Side-chain swaps in a minibinder against a cyclic nucleotide-binding domain-containing protein

The starting design was a helical minibinder of 70 residues, modelled against a largely helical surface of a cyclic nucleotide-binding domain-containing protein from Bacteroidota. All structures and outcomes described here were predicted by computation, and none was checked by experiment.

Target sequence: MVMTEKSTEEYLIDIFKLKEAPKDKEWQDLLEHAHLRTFKKNEVILKQHLRFTDVLFVAEGILASEFTMKDKTVIGRFFTPQNLCTNFDSLLNQTVSQYKVVSMTSCKVIAISASQFMEYYYNGSSVGKILRKIVLEIITEDIWMTNVKLMYQKPEMIAFMQQHYPEIVREVPYKYVALFLGITPEAYSRILKKGYERTLLKS

Starting binder sequence: SKEKILSLITQARNLILAFSKDPEKFKASSALEELKKAIKELEEEYKKEGEDEESIKTLRLLYYAVKIIE

Computed backbone of the complex, before any changes:
């Protein structure tokens, strides 16, 4: 048996969408500050009501932002492989996070301290340029998803997720997808069943 | 209208992703001015539809994105 375990560097090359490992000093410095961490399903990775001290890159699995209000659990967003996972509003404004991050599957993340991330983020090096690009992409996708979610009826939103985020629909427990959509698991299941029945009739 | 809001969000997204793909080509074009115009139009559409917590957050994040690009 030889399982090809990916190194932190191999994960970061994939996450940063690079053809090969950079050879500059800042890349080597990044590797010294980046740590692979593994979590089981349903673990709290970043705690609610604290400033997040880490910024995470999702290497494998799916994470979600979660908060509880008046005994109601709300799922705000999912984070999939290659996503940067943190509370950007809190990070940029130096405030506590109103949500926690929880694993939806078993997962692997690359963790960098928030302070070290911000140091790279503001410098003009190759790592800094990549991080600014990644932040820009994640902010943009968050905005897009939030507005699509507000504008679509639930069956349309589910179809949108099946088309653009099939891994979430497939791998995240129905309970949490339903919480993200603001409906019951039973309603979610019924809408999925109607879509499946229509697909079978068309084929 | 809600359809116009989503169209403007999609336009802004596409422009921001164009910067991410090729910053030099983006800077050589009118894309930044198009992005700023789309955000301004979006702000006006939110005022028409009634501003809420999510629309305010969306505008704040879009202005952060412009600051990153500039």
């Amino acid at each position: 048996m030889v399982m090809t375990e990916k190194s932190t560097e191999e994960y970061l090359i994939d996450i940063f969408k690079l053809k090969e490992a950079p050879k500059d000093k800042e890349w080597q410095d990044l590797l010294e500050h980046a740590h692979l961490r593994t979590f089981k399903k349903n673990e709290v990775i970043l705690k609610q009501h604290l400033r997040f001290t880490d910024v995470l890159f999702v290497a494998e699995g799916i994470l979600a932002s979660e908060f509880t209000m008046k005994d109601k659990t709300v799922i705000g967003r999912f984070f999939t492989p290659q996503n940067l996972c943190t509370n950007f509003d809190s990070l940029l404004n130096q405030t506590v996070s109103q949500y926690k991050v929880v694993s939806m599957t078993s997962c692997k993340v690359i963790a960098i301290s928030a302070s070290q991330f911000m140091e790279y983020y503001y410098n003009g090096s190759s790592v800094g340029k990549i991080l600014r690009k990644i932040v820009l992409e994640i902010i943009t996708e968050d905005i897009w998803m939030t507005n699509v979610k507000l504008m679509y009826q639930k069956p349309e939103m589910i179809a949108f997720m099946q088309q653009h985020y099939p891994e979430i629909v497939r791998e995240v427990p129905y309970k949490y997808v339903a919480l993200f959509l603001g409906i019951t698991p039973e309603a979610y299941s019924r809408i999925l069943k109607k879509g499946y029945e229509r697909t079978l009739l068309k084929s | 209208s809600k359809e116009k809001i989503l169209s403007l969000i999609t336009q802004a997204r596409n422009l921001i992703l164009a910067f991410s793909k090729d910053p030099e080509k983006f800077k050589a074009s009118s894309a930044l001015e198009e992005l700023k115009k789309a955000i301004k139009e979006l702000e006006e559409e939110y005022k028409k539809e009634g501003e809420d917590e999510e629309s305010i957050k969306t505008l704040r994040l879009l202005y952060y994105a412009v600051k990153i690009i500039e």

Along binder helix 1, Lys2, Ile5, Leu6 and Ile9 covered the target from Ile143 to Met151, while Arg13, Ile16, Phe19 and Ser20 continued toward target Leu136. On binder helix 4, Leu61 and Leu62 met target Ile143, and Ile68 and Ile69 met target Leu136. Arg60 and Tyr64 of the same helix reached a second target patch, formed by Asp89, Leu92 and Asn93. Each variant was made from the best design so far, called the baseline, and compared with it.

The first swap, I68D, put an acid in place of a helix 4 isoleucine that rested against target Arg132 and Leu136. The variant was predicted to bind about as well as the baseline and was not kept. The aspartate only grazed those residues, but binder Leu61 gained contact with target Ile139, and binder Tyr64 formed a hydrogen bond to target Tyr121. These gains may have offset the lost packing.

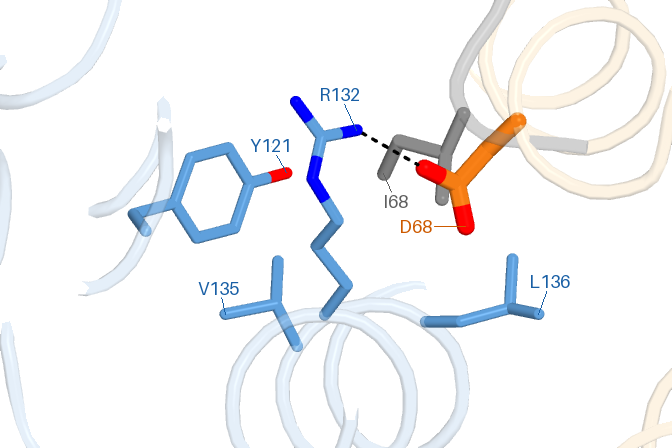
I68D is shown with the old side chain in gray, the new one in orange, and target Tyr121, Arg132, Val135 and Leu136 in blue. The close-ups each come from a single predicted structure, whose polar contacts are dashed; the text goes by what most predictions agree on, which may be fewer bonds.

R60M replaced the helix 4 arginine that formed a salt bridge with target Asp89. This variant was predicted to bind worse, and it could not be placed reliably on the target. Methionine is long but uncharged, so the missing charge pair was the likely cause.

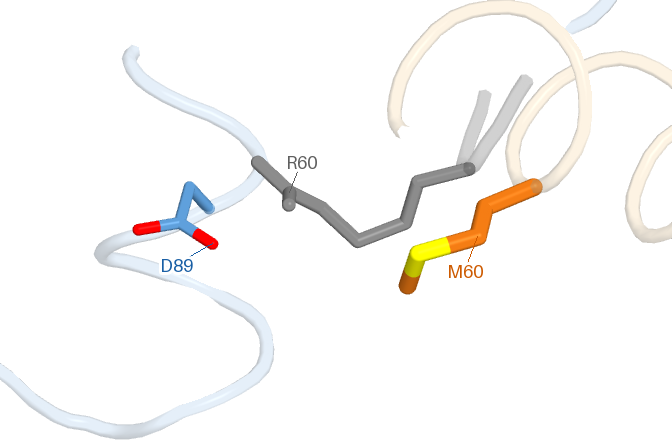
R60M is shown beside target Asp89.

On helix 1, K21I changed a lysine that had no consistent contact with the target. The prediction was for worse binding, with no well-defined arrangement of the complex. The contacts did not explain this result.

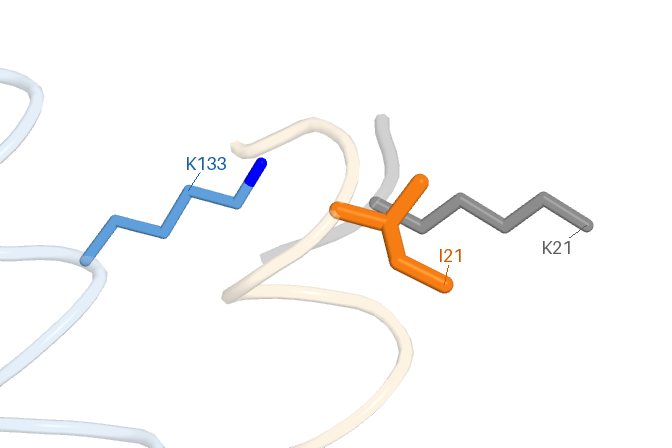
The K21I variant is laid onto the earlier design's pose, near target Lys133.

Binder Arg13, in helix 1, lay against target Thr140 and Trp144 and paired with Glu141. With R13F, the design was predicted to bind far worse, and its position on the target became uncertain. A rigid, nonpolar ring probably could not replace arginine's combination of a flexible stem and a charged, hydrogen-bonding tip.

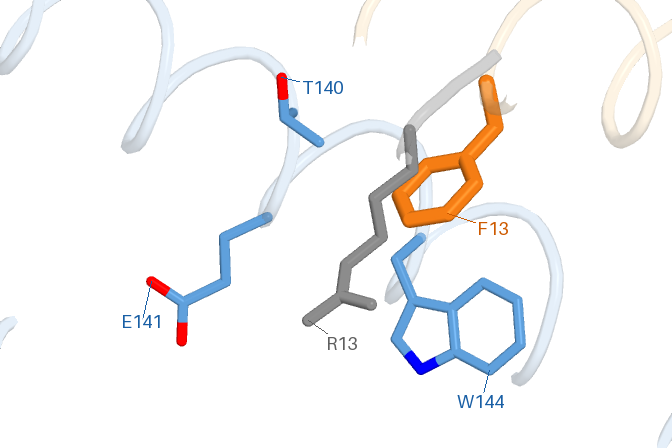
R13F is shown with target Thr140, Glu141 and Trp144.

L61R introduced a charge where a helix 4 leucine touched target Ile143. Predicted binding was essentially unchanged, and the starting design remained the baseline. The arginine lay along target Ile139 and Ile143 and formed salt bridges with Asp89 and Asp142, while binder Tyr64 gained contacts with target Tyr121 and Ile139. The arginine's stem apparently stood in for leucine, and the salt bridges may only have repaid the cost of drawing charges out of water.

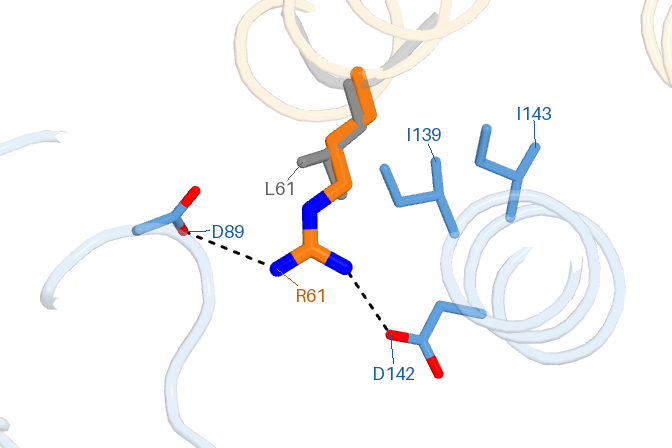
L61R is shown among target Asp89, Ile139, Asp142 and Ile143.

S20I exchanged a small polar residue in helix 1, in contact with target Glu137 alone, for a branched hydrophobic one. The variant was predicted to bind far better and became the baseline. Ile20 fitted against target Lys133, Leu136 and Glu137, probably burying the leucine together with the carbon stems of its charged neighbours. Binder Leu61 and Ala65 also gained contact with target Ile139, as did binder Ile68 with target Val135. The salt bridge from binder Arg13 to target Glu141 disappeared, suggesting that this pairing was dispensable.

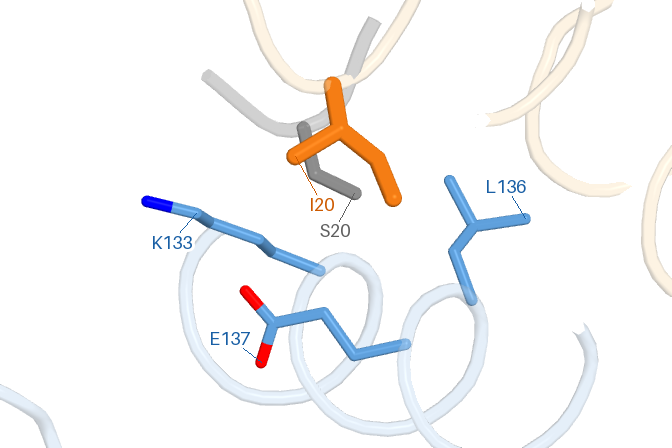
S20I is shown with target Lys133, Leu136 and Glu137.

I20K then put lysine in place of that isoleucine, beside the same target residues. Predicted binding was far worse. The lysine formed a salt bridge with target Glu137 and still touched Leu136, but lost Lys133. Taken with serine, this suggested that the site favored nonpolar bulk over a polar group, even one of complementary charge.

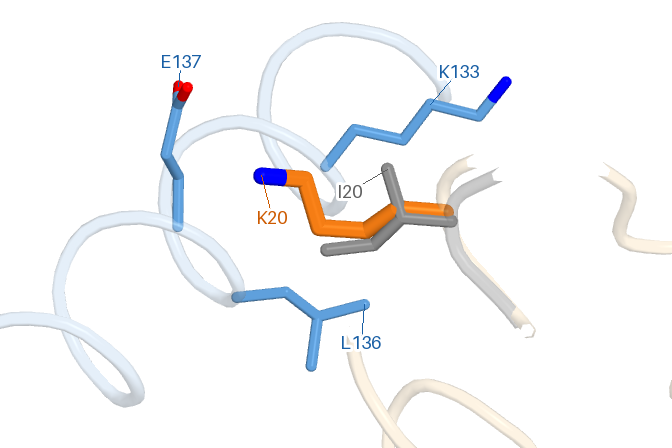
I20K is shown with target Lys133, Leu136 and Glu137.

R60P returned to the binder arginine paired with target Asp89. The variant was predicted to bind worse. Proline scarcely reached the aspartate, although binder Thr10 and Arg13 gained hydrogen bonds to target Asn147 and the Thr140 backbone, respectively. As with methionine, loss of the positive charge was a plausible cause, and proline may also have strained the helix.

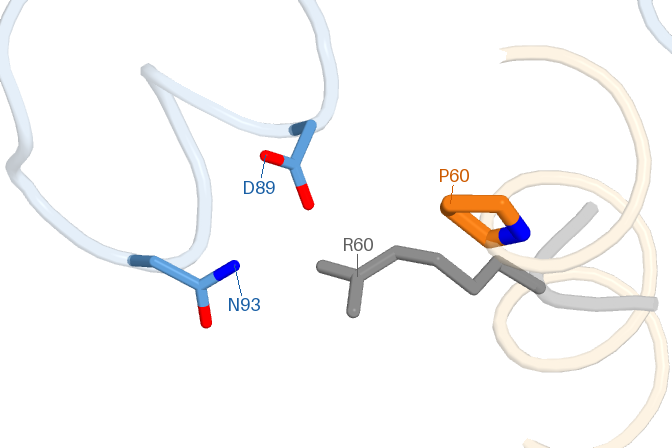
R60P is shown near target Asp89 and Asn93.

E53Q neutralized a helix 4 glutamate that only brushed target Met69. It made no appreciable difference to predicted binding and was not carried forward. The glutamine made an equally faint contact with target Phe67, as might be expected of a peripheral position where charge mattered little.

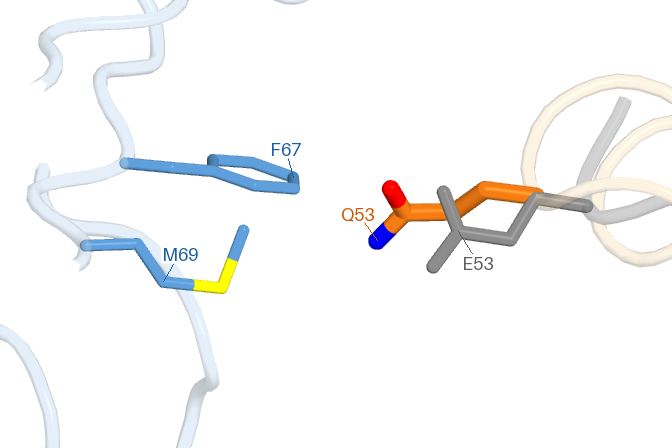
E53Q is shown near target Phe67 and Met69.

The neighbouring binder residue, Glu54, made only glancing contact with target Thr146. Swapping it in E54H gave a variant predicted to bind worse. Yet the histidine settled against target Thr146 and Leu150 and formed a hydrogen bond to Asn147. These added contacts did not account for the outcome, though the loss of negative charge may have contributed.

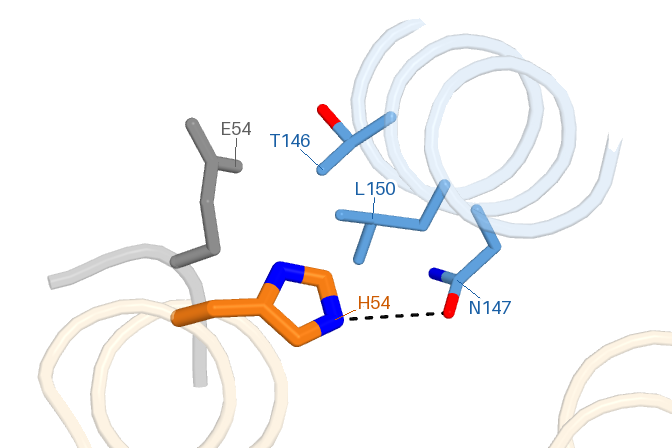
E54H is shown with target Thr146, Asn147 and Leu150.

L61A shortened the helix 4 leucine, which in this baseline rested on target Ile139. The result was far worse predicted binding. Alanine touched target Ile143 instead, and binder Arg13 regained its salt bridge to target Glu141, but binder Ile9 lost target Ile143, binder Ile20 lost target Lys133, and binder Tyr64 lost its hydrogen bond to target Asn93. Since arginine had been tolerated earlier, position 61 seemed to need a side chain long enough to fill the space between the helices.

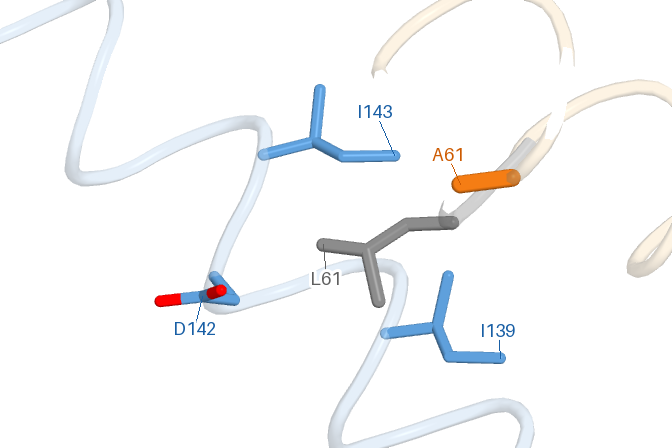
L61A is shown with target Ile139, Asp142 and Ile143.

F19W enlarged a helix 1 ring that leaned on target Leu136. The variant was predicted to bind worse. Tryptophan reached target Lys133 as well as Leu136, and contacts formed farther along the helix with target Trp144 and Tyr152. However, binder Ile9, Leu17 and Ile20 parted from target Ile143, Thr140 and Lys133, respectively. The larger ring may have made room for itself at the expense of its neighbours' fit.

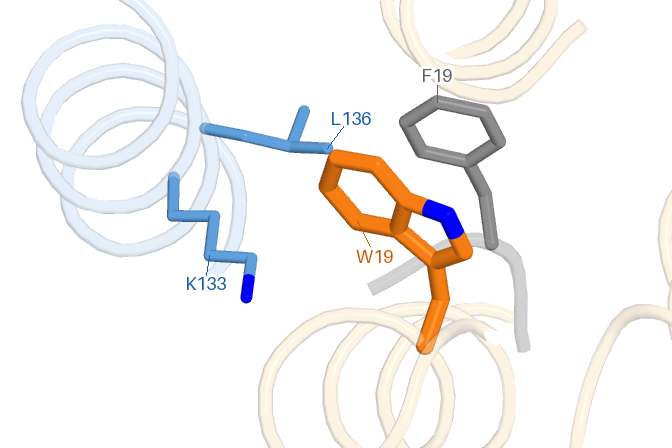
F19W is shown beside target Lys133 and Leu136.

Y64K replaced a helix 4 tyrosine that nestled against target Phe88, Asp89 and Leu92 and made hydrogen bonds to Asp89 and Asn93. Binding was predicted to be far worse. Lysine retained only Asp89, now through a salt bridge, and the binder shifted. It picked up target Thr146 and Lys149, but binder Arg13 left target Trp144, and binder Ile16 left target Leu136 and Thr140. The tyrosine's ring and hydroxyl probably anchored the binder in a way that a charge pair could not.

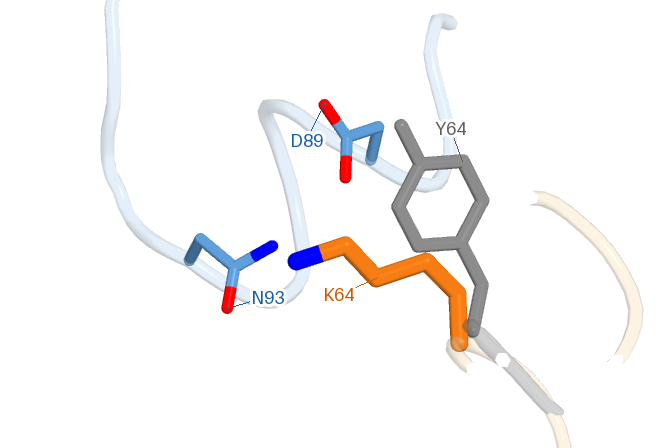
Y64K is shown with target Asp89 and Asn93, with the old binder laid onto the new pose.

Near the start of helix 1, L6S put serine in place of a leucine that by now contacted target Asn147, Leu150 and Met151. This variant was predicted to bind better, and the swap joined S20I in the baseline. Serine kept contact with Met151 and formed a hydrogen bond to Asn147. Binder Ile5 took up target Leu150, and binder Arg13 gained a hydrogen bond to the backbone of target Thr140. A small hydroxyl probably suited the asparagine's amide, while the adjacent isoleucine supplied nonpolar packing.

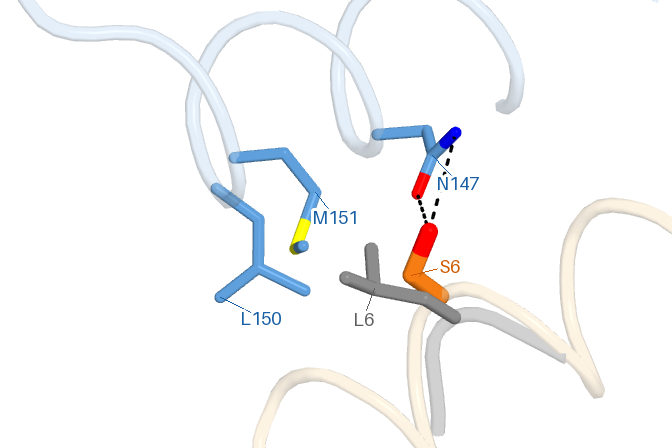
L6S is shown with target Asn147, Leu150 and Met151.

L17F placed an aromatic ring where a helix 1 leucine met target Thr140. The variant was predicted to bind far worse. Phenylalanine contacted target Leu136 instead, and although binder Ile9 gained target Asn147, binder Arg13 lost its hydrogen bond to the target backbone. The ring may have been too bulky to preserve the fit around Thr140.

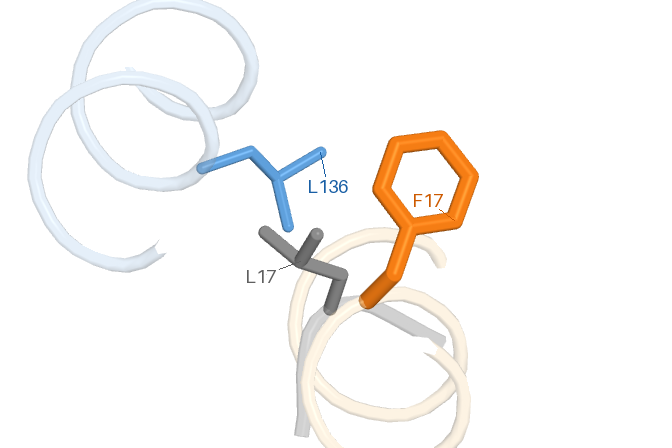
L17F is shown beside target Leu136, with the old binder laid onto the new pose.

E54L changed the helix 4 glutamate that, in this baseline, lay against target Thr146 and formed a hydrogen bond to it. Far worse binding was predicted, and no dependable model of the complex emerged. Leucine's side chain cannot make that bond, and the earlier histidine result suggested that the carboxylate itself was useful here.

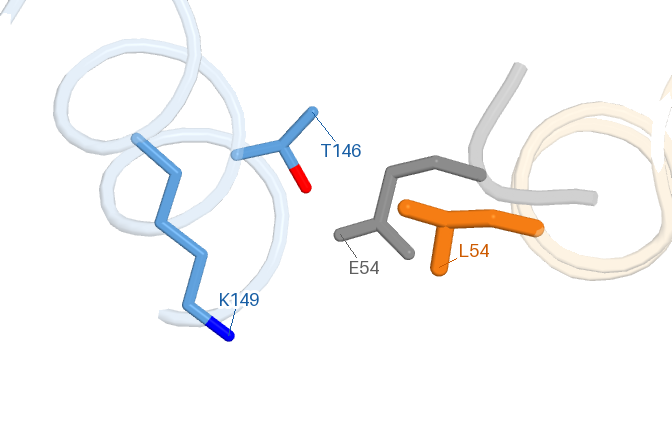
E54L is shown near target Thr146 and Lys149.

The best design overall was L6S/S20I. Its interface was modelled with confidence, and it was predicted to bind far better than the starting design.

Final binder sequence: SKEKISSLITQARNLILAFIKDPEKFKASSALEELKKAIKELEEEYKKEGEDEESIKTLRLLYYAVKIIE

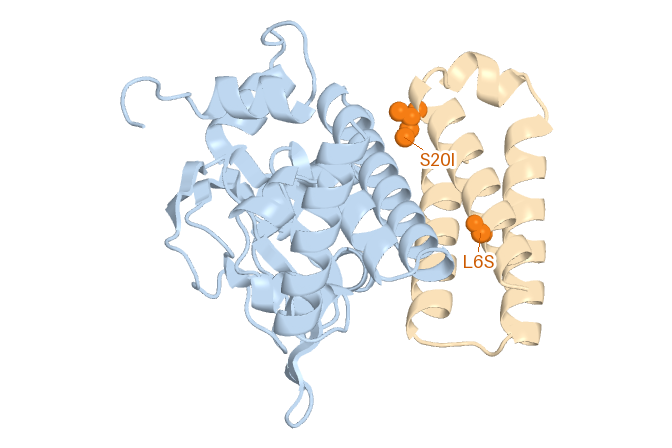
The final complex is shown with the target in pale blue, the binder in pale orange and the L6S/S20I side chains as orange spheres.

For this target, the predictions favored a binder that covered the helical surface around target Leu136, Ile139, Thr140 and Ile143 with nonpolar side chains of fitting size. On the binder, that meant isoleucine at 20, leucine at 17, phenylalanine at 19, and leucine or another long side chain at 61, with Ile9 and Ile16 alongside. Around this core they favored particular polar partners: binder Ser6 for target Asn147, binder Arg13 for target Thr140, binder Glu54 for target Thr146, and binder Arg60 for target Asp89. Binder Tyr64 supplied both a ring and a hydroxyl to the target patch from Phe88 to Asn93.

Binder positions 53 and 68 each tolerated the one swap tried. The predictions argued against larger side chains at 17 and 19, a short one at 61, lysine at 20 or 64, and removal of the charged residues at 13, 21, 54 and 60. A new salt bridge did not by itself improve predicted binding, and it was a poor exchange for the packing at positions 20 and 64.